# Side-chain replacements in a minibinder against a DUF1775 domain-containing protein

The surface covered by the binder was a patch of loops on a DUF1775 domain-containing protein from Caulobacteraceae. It combined a phenylalanine, prolines and a leucine with polar and charged residues, including arginines and glutamates. Every structure and binding outcome described here was computed, and none was measured.

Target sequence: MNRFTAMALALVLLPVTAQAHVTVSPSESTPGKTETYTFNVPTEGKSPTTTVELEVPPEMTIVSVNGPETAYTLTKSADRIVGVTWRVNIPPGGRQQLVVVARNPTEPSFGVQWKVHQRFADGTSADWIDPPPARPAPRTRVLPK

Starting binder, 75 residues: LEGLESKVDPDASPATRRYFFRLLRSLRRMQREGLSYKAILAFFHAQYAATDDPAEKASVTAIGFEVDQEAKRSQ

Predicted starting complex, target first:
Amino acid sequence: MNRFTAMALALVLLPVTAQAHVTVSPSESTPGKTETYTFNVPTEGKSPTTTVELEVPPEMTIVSVNGPETAYTLTKSADRIVGVTWRVNIPPGGRQQLVVVARNPTEPSFGVQWKVHQRFADGTSADWIDPPPARPAPRTRVLPK
Amino acid sequence: LEGLESKVDPDASPATRRYFFRLLRSLRRMQREGLSYKAILAFFHAQYAATDDPAEKASVTAIGFEVDQEAKRSQ
Repeated sequence: MNRFTAMALALVLLPVTAQAHVTVSPSESTPGKTETYTFNVPTEGKSPTTTVELEVPPEMTIVSVNGPETAYTLTKSADRIVGVTWRVNIPPGGRQQLVVVARNPTEPSFGVQWKVHQRFADGTSADWIDPPPARPAPRTRVLPK
Repeated sequence: LEGLESKVDPDASPATRRYFFRLLRSLRRMQREGLSYKAILAFFHAQYAATDDPAEKASVTAIGFEVDQEAKRSQ
């Protein structure tokens, strides 16, 4: 008659859950500059990312979007680009860089918020839009040197 | 603009911590005096420009960001 004690082993794997945030680079720029902004979009979880939607901050003026026109659509209000929506296929554990060229505001800002909506193939979403409980928005400080 | 005390860098030096809380006291005084968000933000932009210390600039930015966000919510 064999007894097996159920092993309650607390496996001490340090949870190196990469905080796989959507980020923007640069995080610091200067007033009035035309700057190239790179969004790094990771797929955290089991479902691929299929759509990335950027709400253009009211402080920023989009000049162009890098990449083939078939990869994104623009949302405009009058002559102003107010949204950029990329069609992507970012597998679990993958990441993709999405690039815009934008003119910074002439007024300084302690933090321009780049609100991003991430949609997955399974119909779920991650919203990088602040404030909590929503995920943090990517930010750029626009301050004089 | 509640809870800003928690925005201090937990690894800040004692001098940086004193600077941060001095900024926070200035914010609270300006709020009590009824200054507009525009005037309060002008103060923080001036503090940013007045220092070359990266830790002090980071302190100004941490508080200034929260004031700026609150100003946008109140519009």

At the start, the binder's Leu41, Phe44 and His45 on helix 2 and Val60, Thr61 and Phe65 on helix 3 gathered around the target's Phe110. Nearby, binder Tyr48 rested against target Leu143, and binder Lys72 formed a salt bridge with target Glu59. Each variant was built from the best design so far and compared with it.

## 1. Leu41→Trp + Lys72→Ile

With Leu41→Trp + Lys72→Ile, the variant ranked far lower than the starting design. The binder's Leu41 had touched target Phe110 and its Lys72 had paired with target Glu59, but now no reliable complex emerged. Tryptophan is much bulkier than leucine, and isoleucine cannot form a salt bridge, so either could have been responsible.

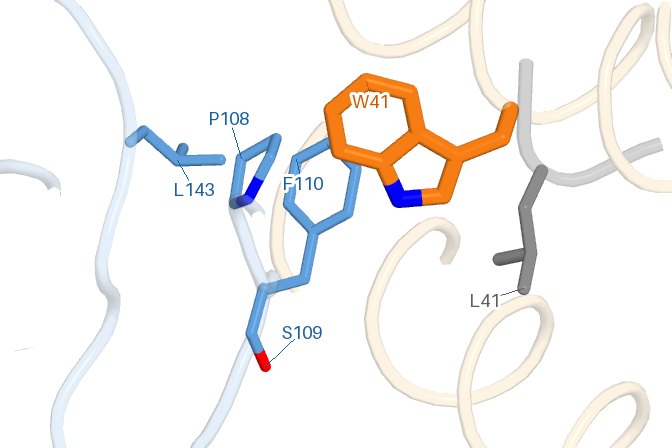
Binder Leu41→Trp near target Pro108, Ser109, Phe110 and Leu143, with the old side chain in gray, the new one in orange and target residues in blue. In every panel, a dashed line is a polar contact in that particular model; the description keeps to bonds found in a majority of the models.

## 2. Leu41→Tyr + Tyr48→Trp

Leu41→Tyr + Tyr48→Trp was inferior by the score. Binder Tyr41 reached target Pro108 as well as Phe110, and binder Trp48 spread across target Phe110, Arg141 and Leu143. Meanwhile, the binder's His45 moved from target Pro108 and Phe110 to Pro144, and its Asp68 gained a hydrogen bond to the target backbone at Phe110. These broader contacts did not explain the decline, and the starting design stayed.

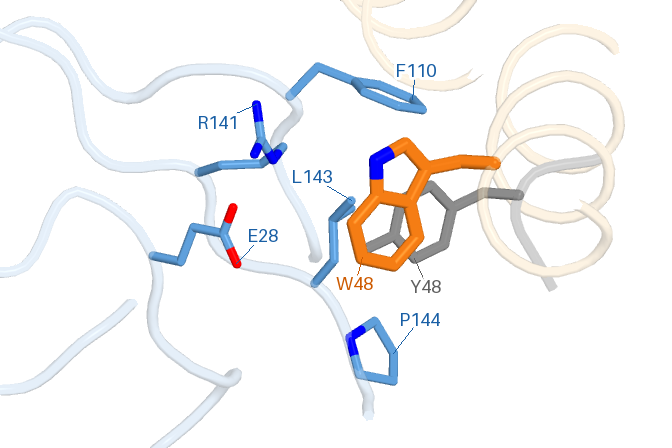
Binder Tyr48→Trp beside target Glu28, Phe110, Arg141, Leu143 and Pro144.

## 3. Ala15→Ser

Ala15→Ser left the ranking essentially unchanged. This position on the binder's helix 1 made no lasting contact with the target as either residue, so the added hydroxyl presumably had nothing to offer the interface. It was not kept.

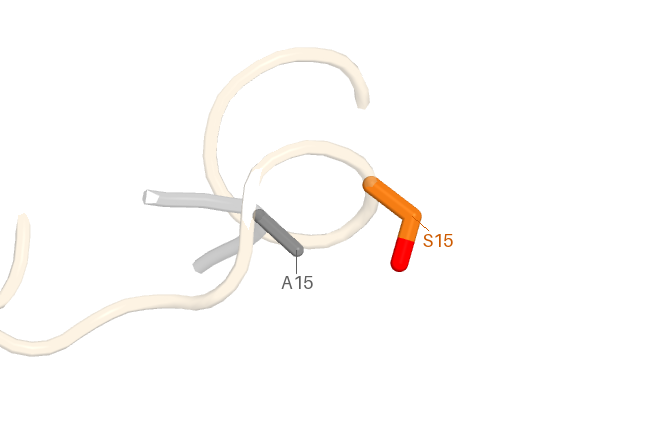
Binder Ala15→Ser, with no target residue close enough to be drawn.

## 4. Leu41→Ser + Gly64→Leu

The variant carrying Leu41→Ser + Gly64→Leu was predicted to bind much more weakly. Its position on the target could not be modelled with confidence. Serine removed a nonpolar side chain from beside target Phe110, while leucine added bulk where the binder's Gly64 had only grazed that ring. Lost packing and crowding were both plausible causes.

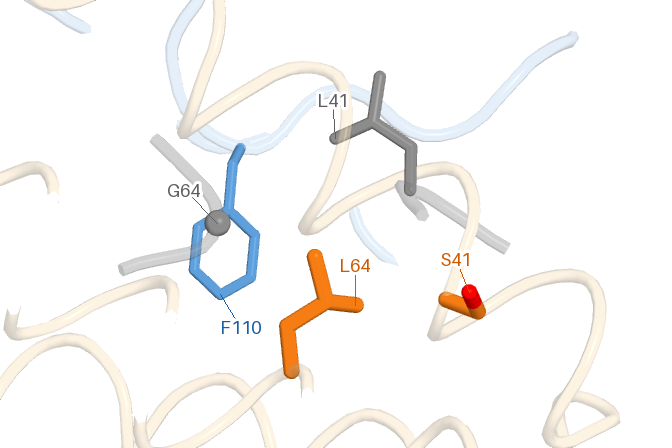
Binder Leu41→Ser + Gly64→Leu around target Phe110.

## 5. Leu41→Phe

Leu41→Phe was far superior by the score and became the best design so far. Where leucine had met only target Phe110, the phenylalanine lay along Pro108, Ser109 and Phe110, suggesting that a flat, nonpolar ring fitted this loop well.

The binder's His45 also rearranged. It left target Pro108 and Phe110, settled against Leu143 and Pro144, and hydrogen-bonded to the backbone of Pro144. The benefit may therefore have come from both the ring and its repositioned neighbor.

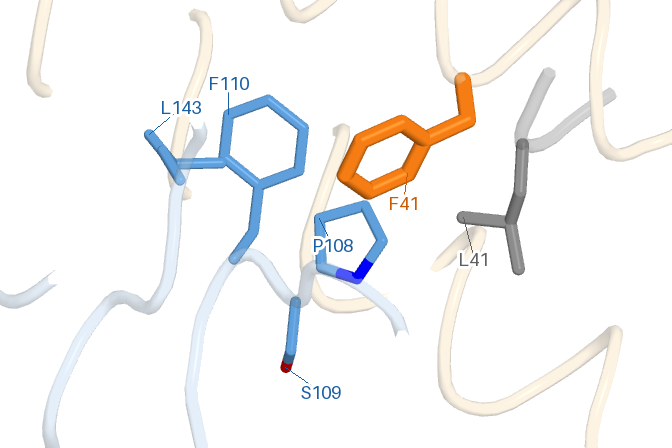
Binder Leu41→Phe beside target Pro108, Ser109, Phe110 and Leu143.

## 6. Phe44→Tyr + Tyr48→Asp

Adding Phe44→Tyr + Tyr48→Asp gave a variant that ranked higher, and both replacements were carried forward alongside Phe41. Binder position 44 touched target Phe110 before and after. In the preceding design, binder Tyr48 had hydrogen-bonded to target Glu28 and Arg141 and also leaned on Phe110 and Leu143. Aspartate traded all this for a salt bridge with Arg141, and binder Thr61 gained a hydrogen bond to the same arginine.

These polar contacts may have outweighed two unfavorable pairings of like charges, binder Asp48 near target Glu28 and binder Lys57 near target Arg141. This variant alone could not apportion credit between the replacements.

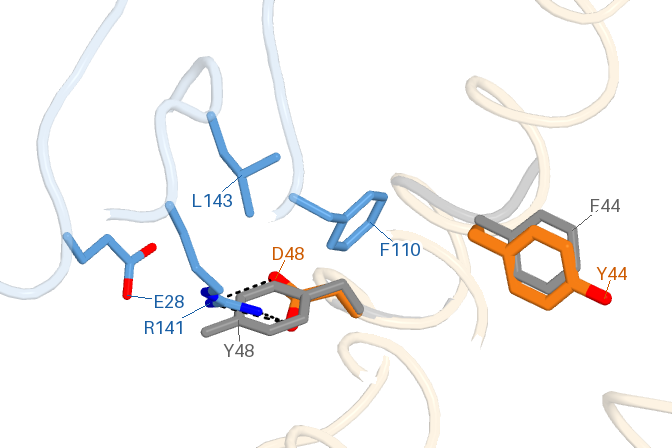
Binder Phe44→Tyr + Tyr48→Asp with target Glu28, Phe110, Arg141 and Leu143.

## 7. His45→Phe

Predicted binding was much weaker with His45→Phe, which was discarded. The new ring still lay against target Leu143 and Pro144, but it had no nitrogen to hydrogen-bond to the Pro144 backbone. That bond was the likely loss, and a new contact between binder Phe65 and target Phe110 did not make up for it.

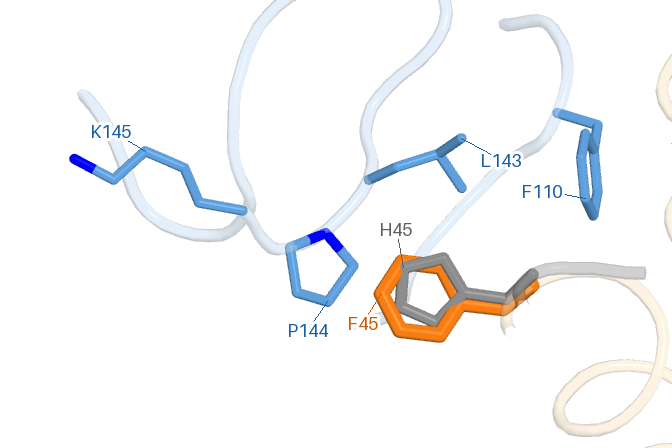
Binder His45→Phe near target Phe110, Leu143, Pro144 and Lys145.

## 8. Tyr44→Phe

The reversion Tyr44→Phe ranked about level with the best design so far, so Tyr44 stayed. Either ring sat against target Phe110, and the hydroxyl appeared dispensable. This pointed to Asp48 as the source of the gain in variant 6.

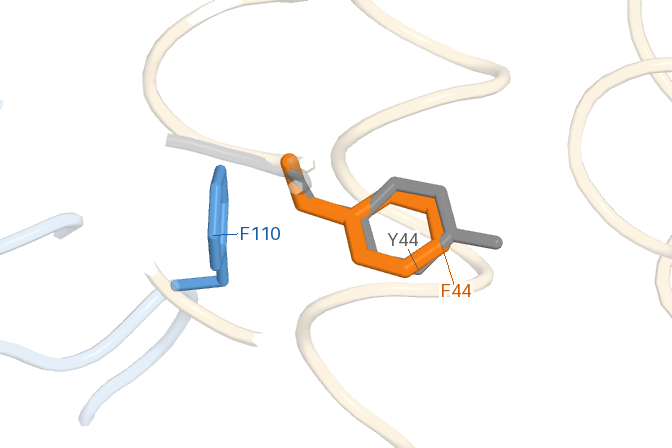
Binder Tyr44→Phe next to target Phe110.

## 9. Phe41→Leu + His45→Phe

Phe41→Leu + His45→Phe proved far inferior by the score. No trustworthy binding arrangement was found. The pair removed both the binder's ring along target Pro108 to Phe110 and its hydrogen bond to the backbone of target Pro144. Since His45→Phe had been very costly alone, the share due to leucine was unclear.

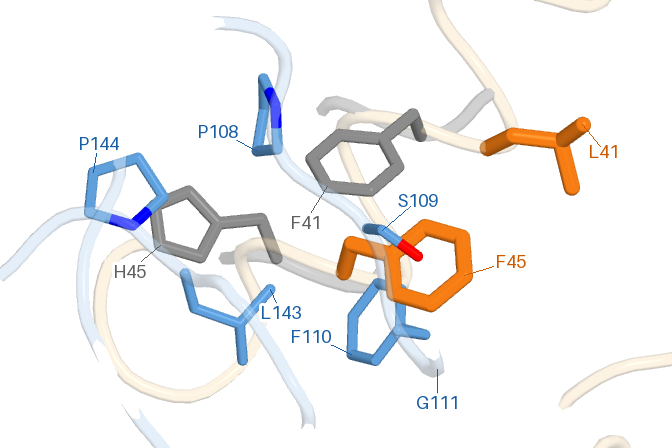
Binder Phe41→Leu + His45→Phe laid onto the earlier design's pose, with target Pro108 to Gly111, Leu143 and Pro144.

## 10. His45→Phe + Asp48→Tyr

Combining His45→Phe + Asp48→Tyr also ranked far lower. Binder Phe45 again touched target Leu143 and Pro144 without the backbone hydrogen bond. Binder Tyr48 hydrogen-bonded to target Glu28 and met Phe110 and Leu143, but target Arg141 lost its salt bridge and its bond to binder Thr61. Extra aromatic contact apparently could not replace these polar links.

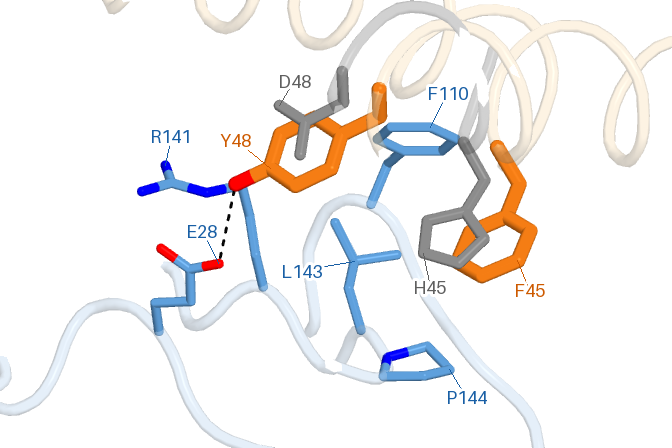
Binder His45→Phe + Asp48→Tyr among target Glu28, Phe110, Arg141, Leu143 and Pro144.

## 11. Asp68→His + Gln69→Arg

For Asp68→His + Gln69→Arg, the prediction was much weaker binding. The binder's placement became uncertain. On helix 3, its Asp68 had hydrogen-bonded to target Ser109 and the Phe110 backbone, whereas its Gln69 had only brushed target Gly111 and Gln113. Losing the carboxylate's bonds was a reasonable suspect, although the long, positive arginine could also have interfered.

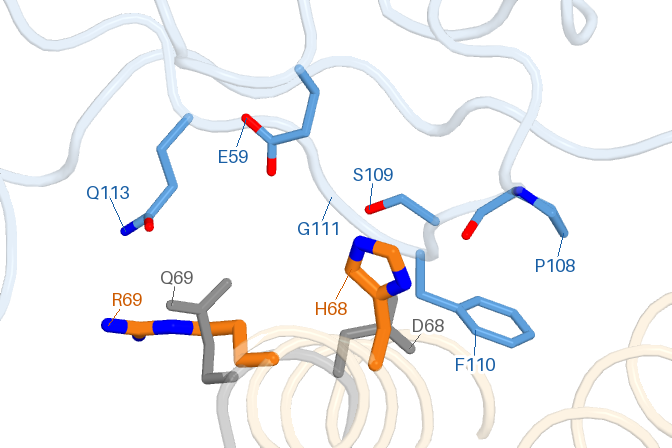
Binder Asp68→His + Gln69→Arg laid onto the earlier design's pose, with target Glu59, Pro108 to Gly111 and Gln113.

## 12. Phe41→Tyr + Phe65→Met

The Phe41→Tyr + Phe65→Met variant fell far down the ranking. It yielded no dependable model of the complex. Tyrosine added a hydroxyl to the ring lying along target Pro108 to Phe110, and flexible methionine replaced the ring that had covered target Gly111, Gln113 and Arg139. Tyr41 had been compatible with a modelled complex in variant 2, but that different background could not settle the blame here.

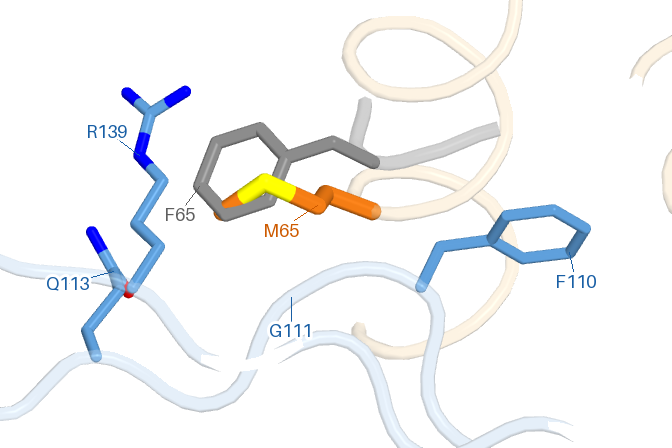
Binder Phe65→Met beside target Phe110, Gly111, Gln113 and Arg139.

## 13. Phe41→Leu

On its own, Phe41→Leu was inferior by the score, and Phe41 was retained. Leucine held on to target Phe110 but no longer reached Pro108 or Ser109. Two hydrogen bonds also disappeared, from binder His45 to the target's Pro144 backbone and from binder Asp68 to target Ser109. As in variant 5, the ring seemed to help position other binder side chains.

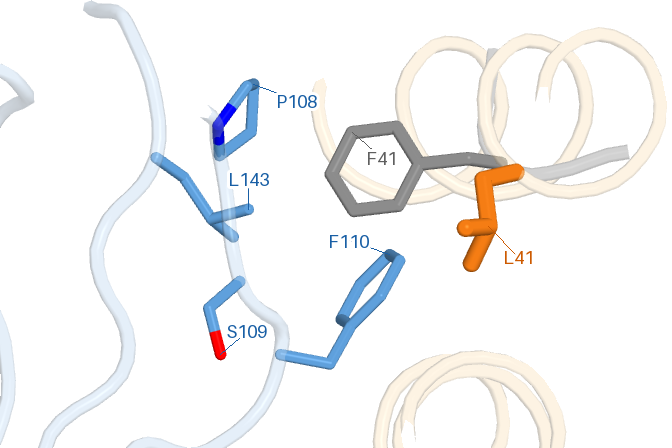
Binder Phe41→Leu near target Pro108, Ser109, Phe110 and Leu143.

## 14. Asp48→Tyr

Asp48→Tyr alone was predicted to bind more weakly. The tyrosine regained hydrogen bonds to target Glu28 and Arg141 and its packing against Phe110 and Leu143, and both pairings of like charges vanished. However, the salt bridge and binder Thr61's hydrogen bond to target Arg141 went too. Pairing that arginine with a carboxylate appeared to be worth more than a wider footprint, and Asp48 stayed.

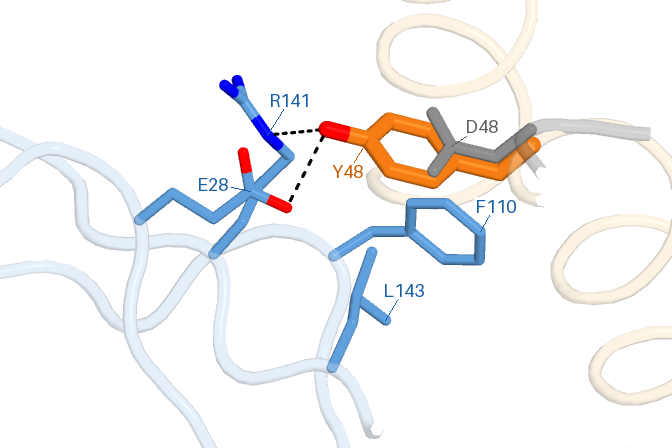
Binder Asp48→Tyr with target Glu28, Phe110, Arg141 and Leu143.

## 15. Val60→Leu

Val60→Leu ranked far lower. The binder's Val60 had sat directly against target Phe110, and with leucine there the complex could no longer be confidently predicted. Both residues are nonpolar, so the likely problem was shape, with too little room for a longer side chain.

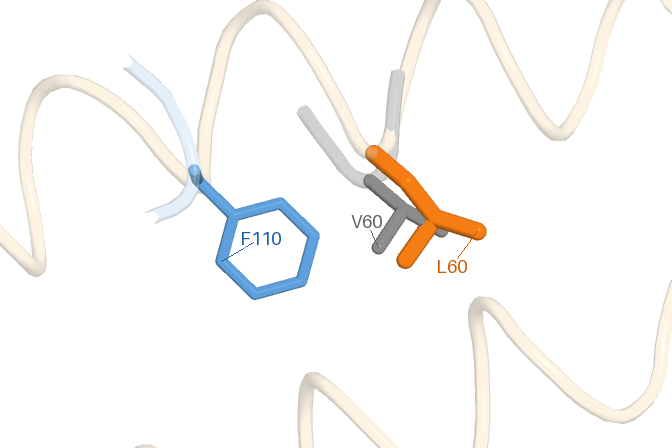
Binder Val60→Leu laid onto the earlier design's pose, beside target Phe110.

## 16. Asp48→Trp + Val60→Met

By the score, Asp48→Trp + Val60→Met was far inferior. Again no convincing complex formed in the model. Tryptophan removed the charge that had paired with target Arg141, and methionine lengthened the side chain facing target Phe110. Both fitted earlier patterns, though their effects could not be separated.

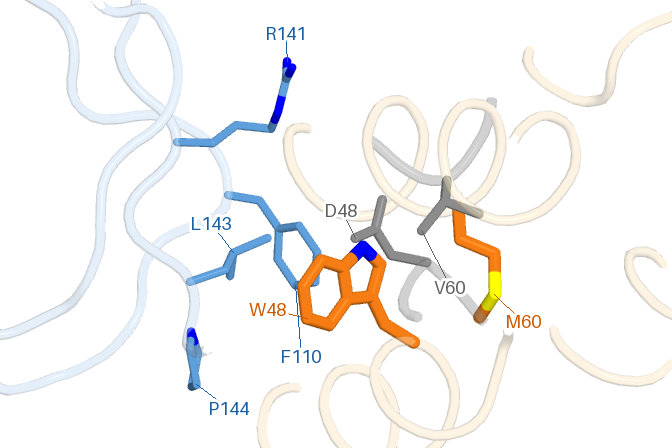
Binder Asp48→Trp + Val60→Met near target Phe110, Arg141, Leu143 and Pro144.

## The resulting design and what the target wanted

The best design overall was variant 6, carrying Leu41→Phe + Phe44→Tyr + Tyr48→Asp relative to the start. It ranked far higher than the starting binder, and its interface was predicted with confidence.

Final binder: LEGLESKVDPDASPATRRYFFRLLRSLRRMQREGLSYKAIFAFYHAQDAATDDPAEKASVTAIGFEVDQEAKRSQ

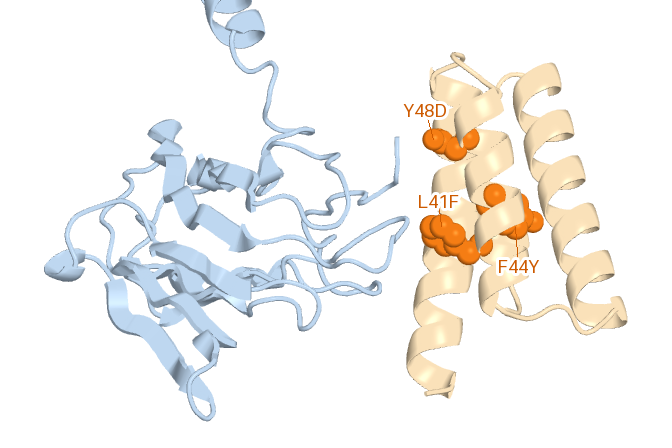
The whole final complex, with the target in pale blue, the binder in pale orange and side chains that differ from the start as orange spheres.

The predictions favored a close nonpolar fit around the target's Phe110. On the binder, that meant phenylalanine at 41 to follow the loop, either phenylalanine or tyrosine at 44, and a compact valine at 60. They also favored specific polar partners around this center: binder His45 for the backbone of target Pro144, and binder Asp48, supported by Thr61, for target Arg141.

The binder's Phe65, Asp68 and Lys72 completed the interface, respectively covering target Gly111, Gln113 and Arg139, hydrogen-bonding to the Ser109–Phe110 loop, and pairing with Glu59. They were changed only in combinations, so their individual importance remained uncertain. The models argued against lengthening binder residue 60, returning to leucine at 41, or giving up the hydrogen bond at 45 or the salt bridge at 48 for aromatic packing.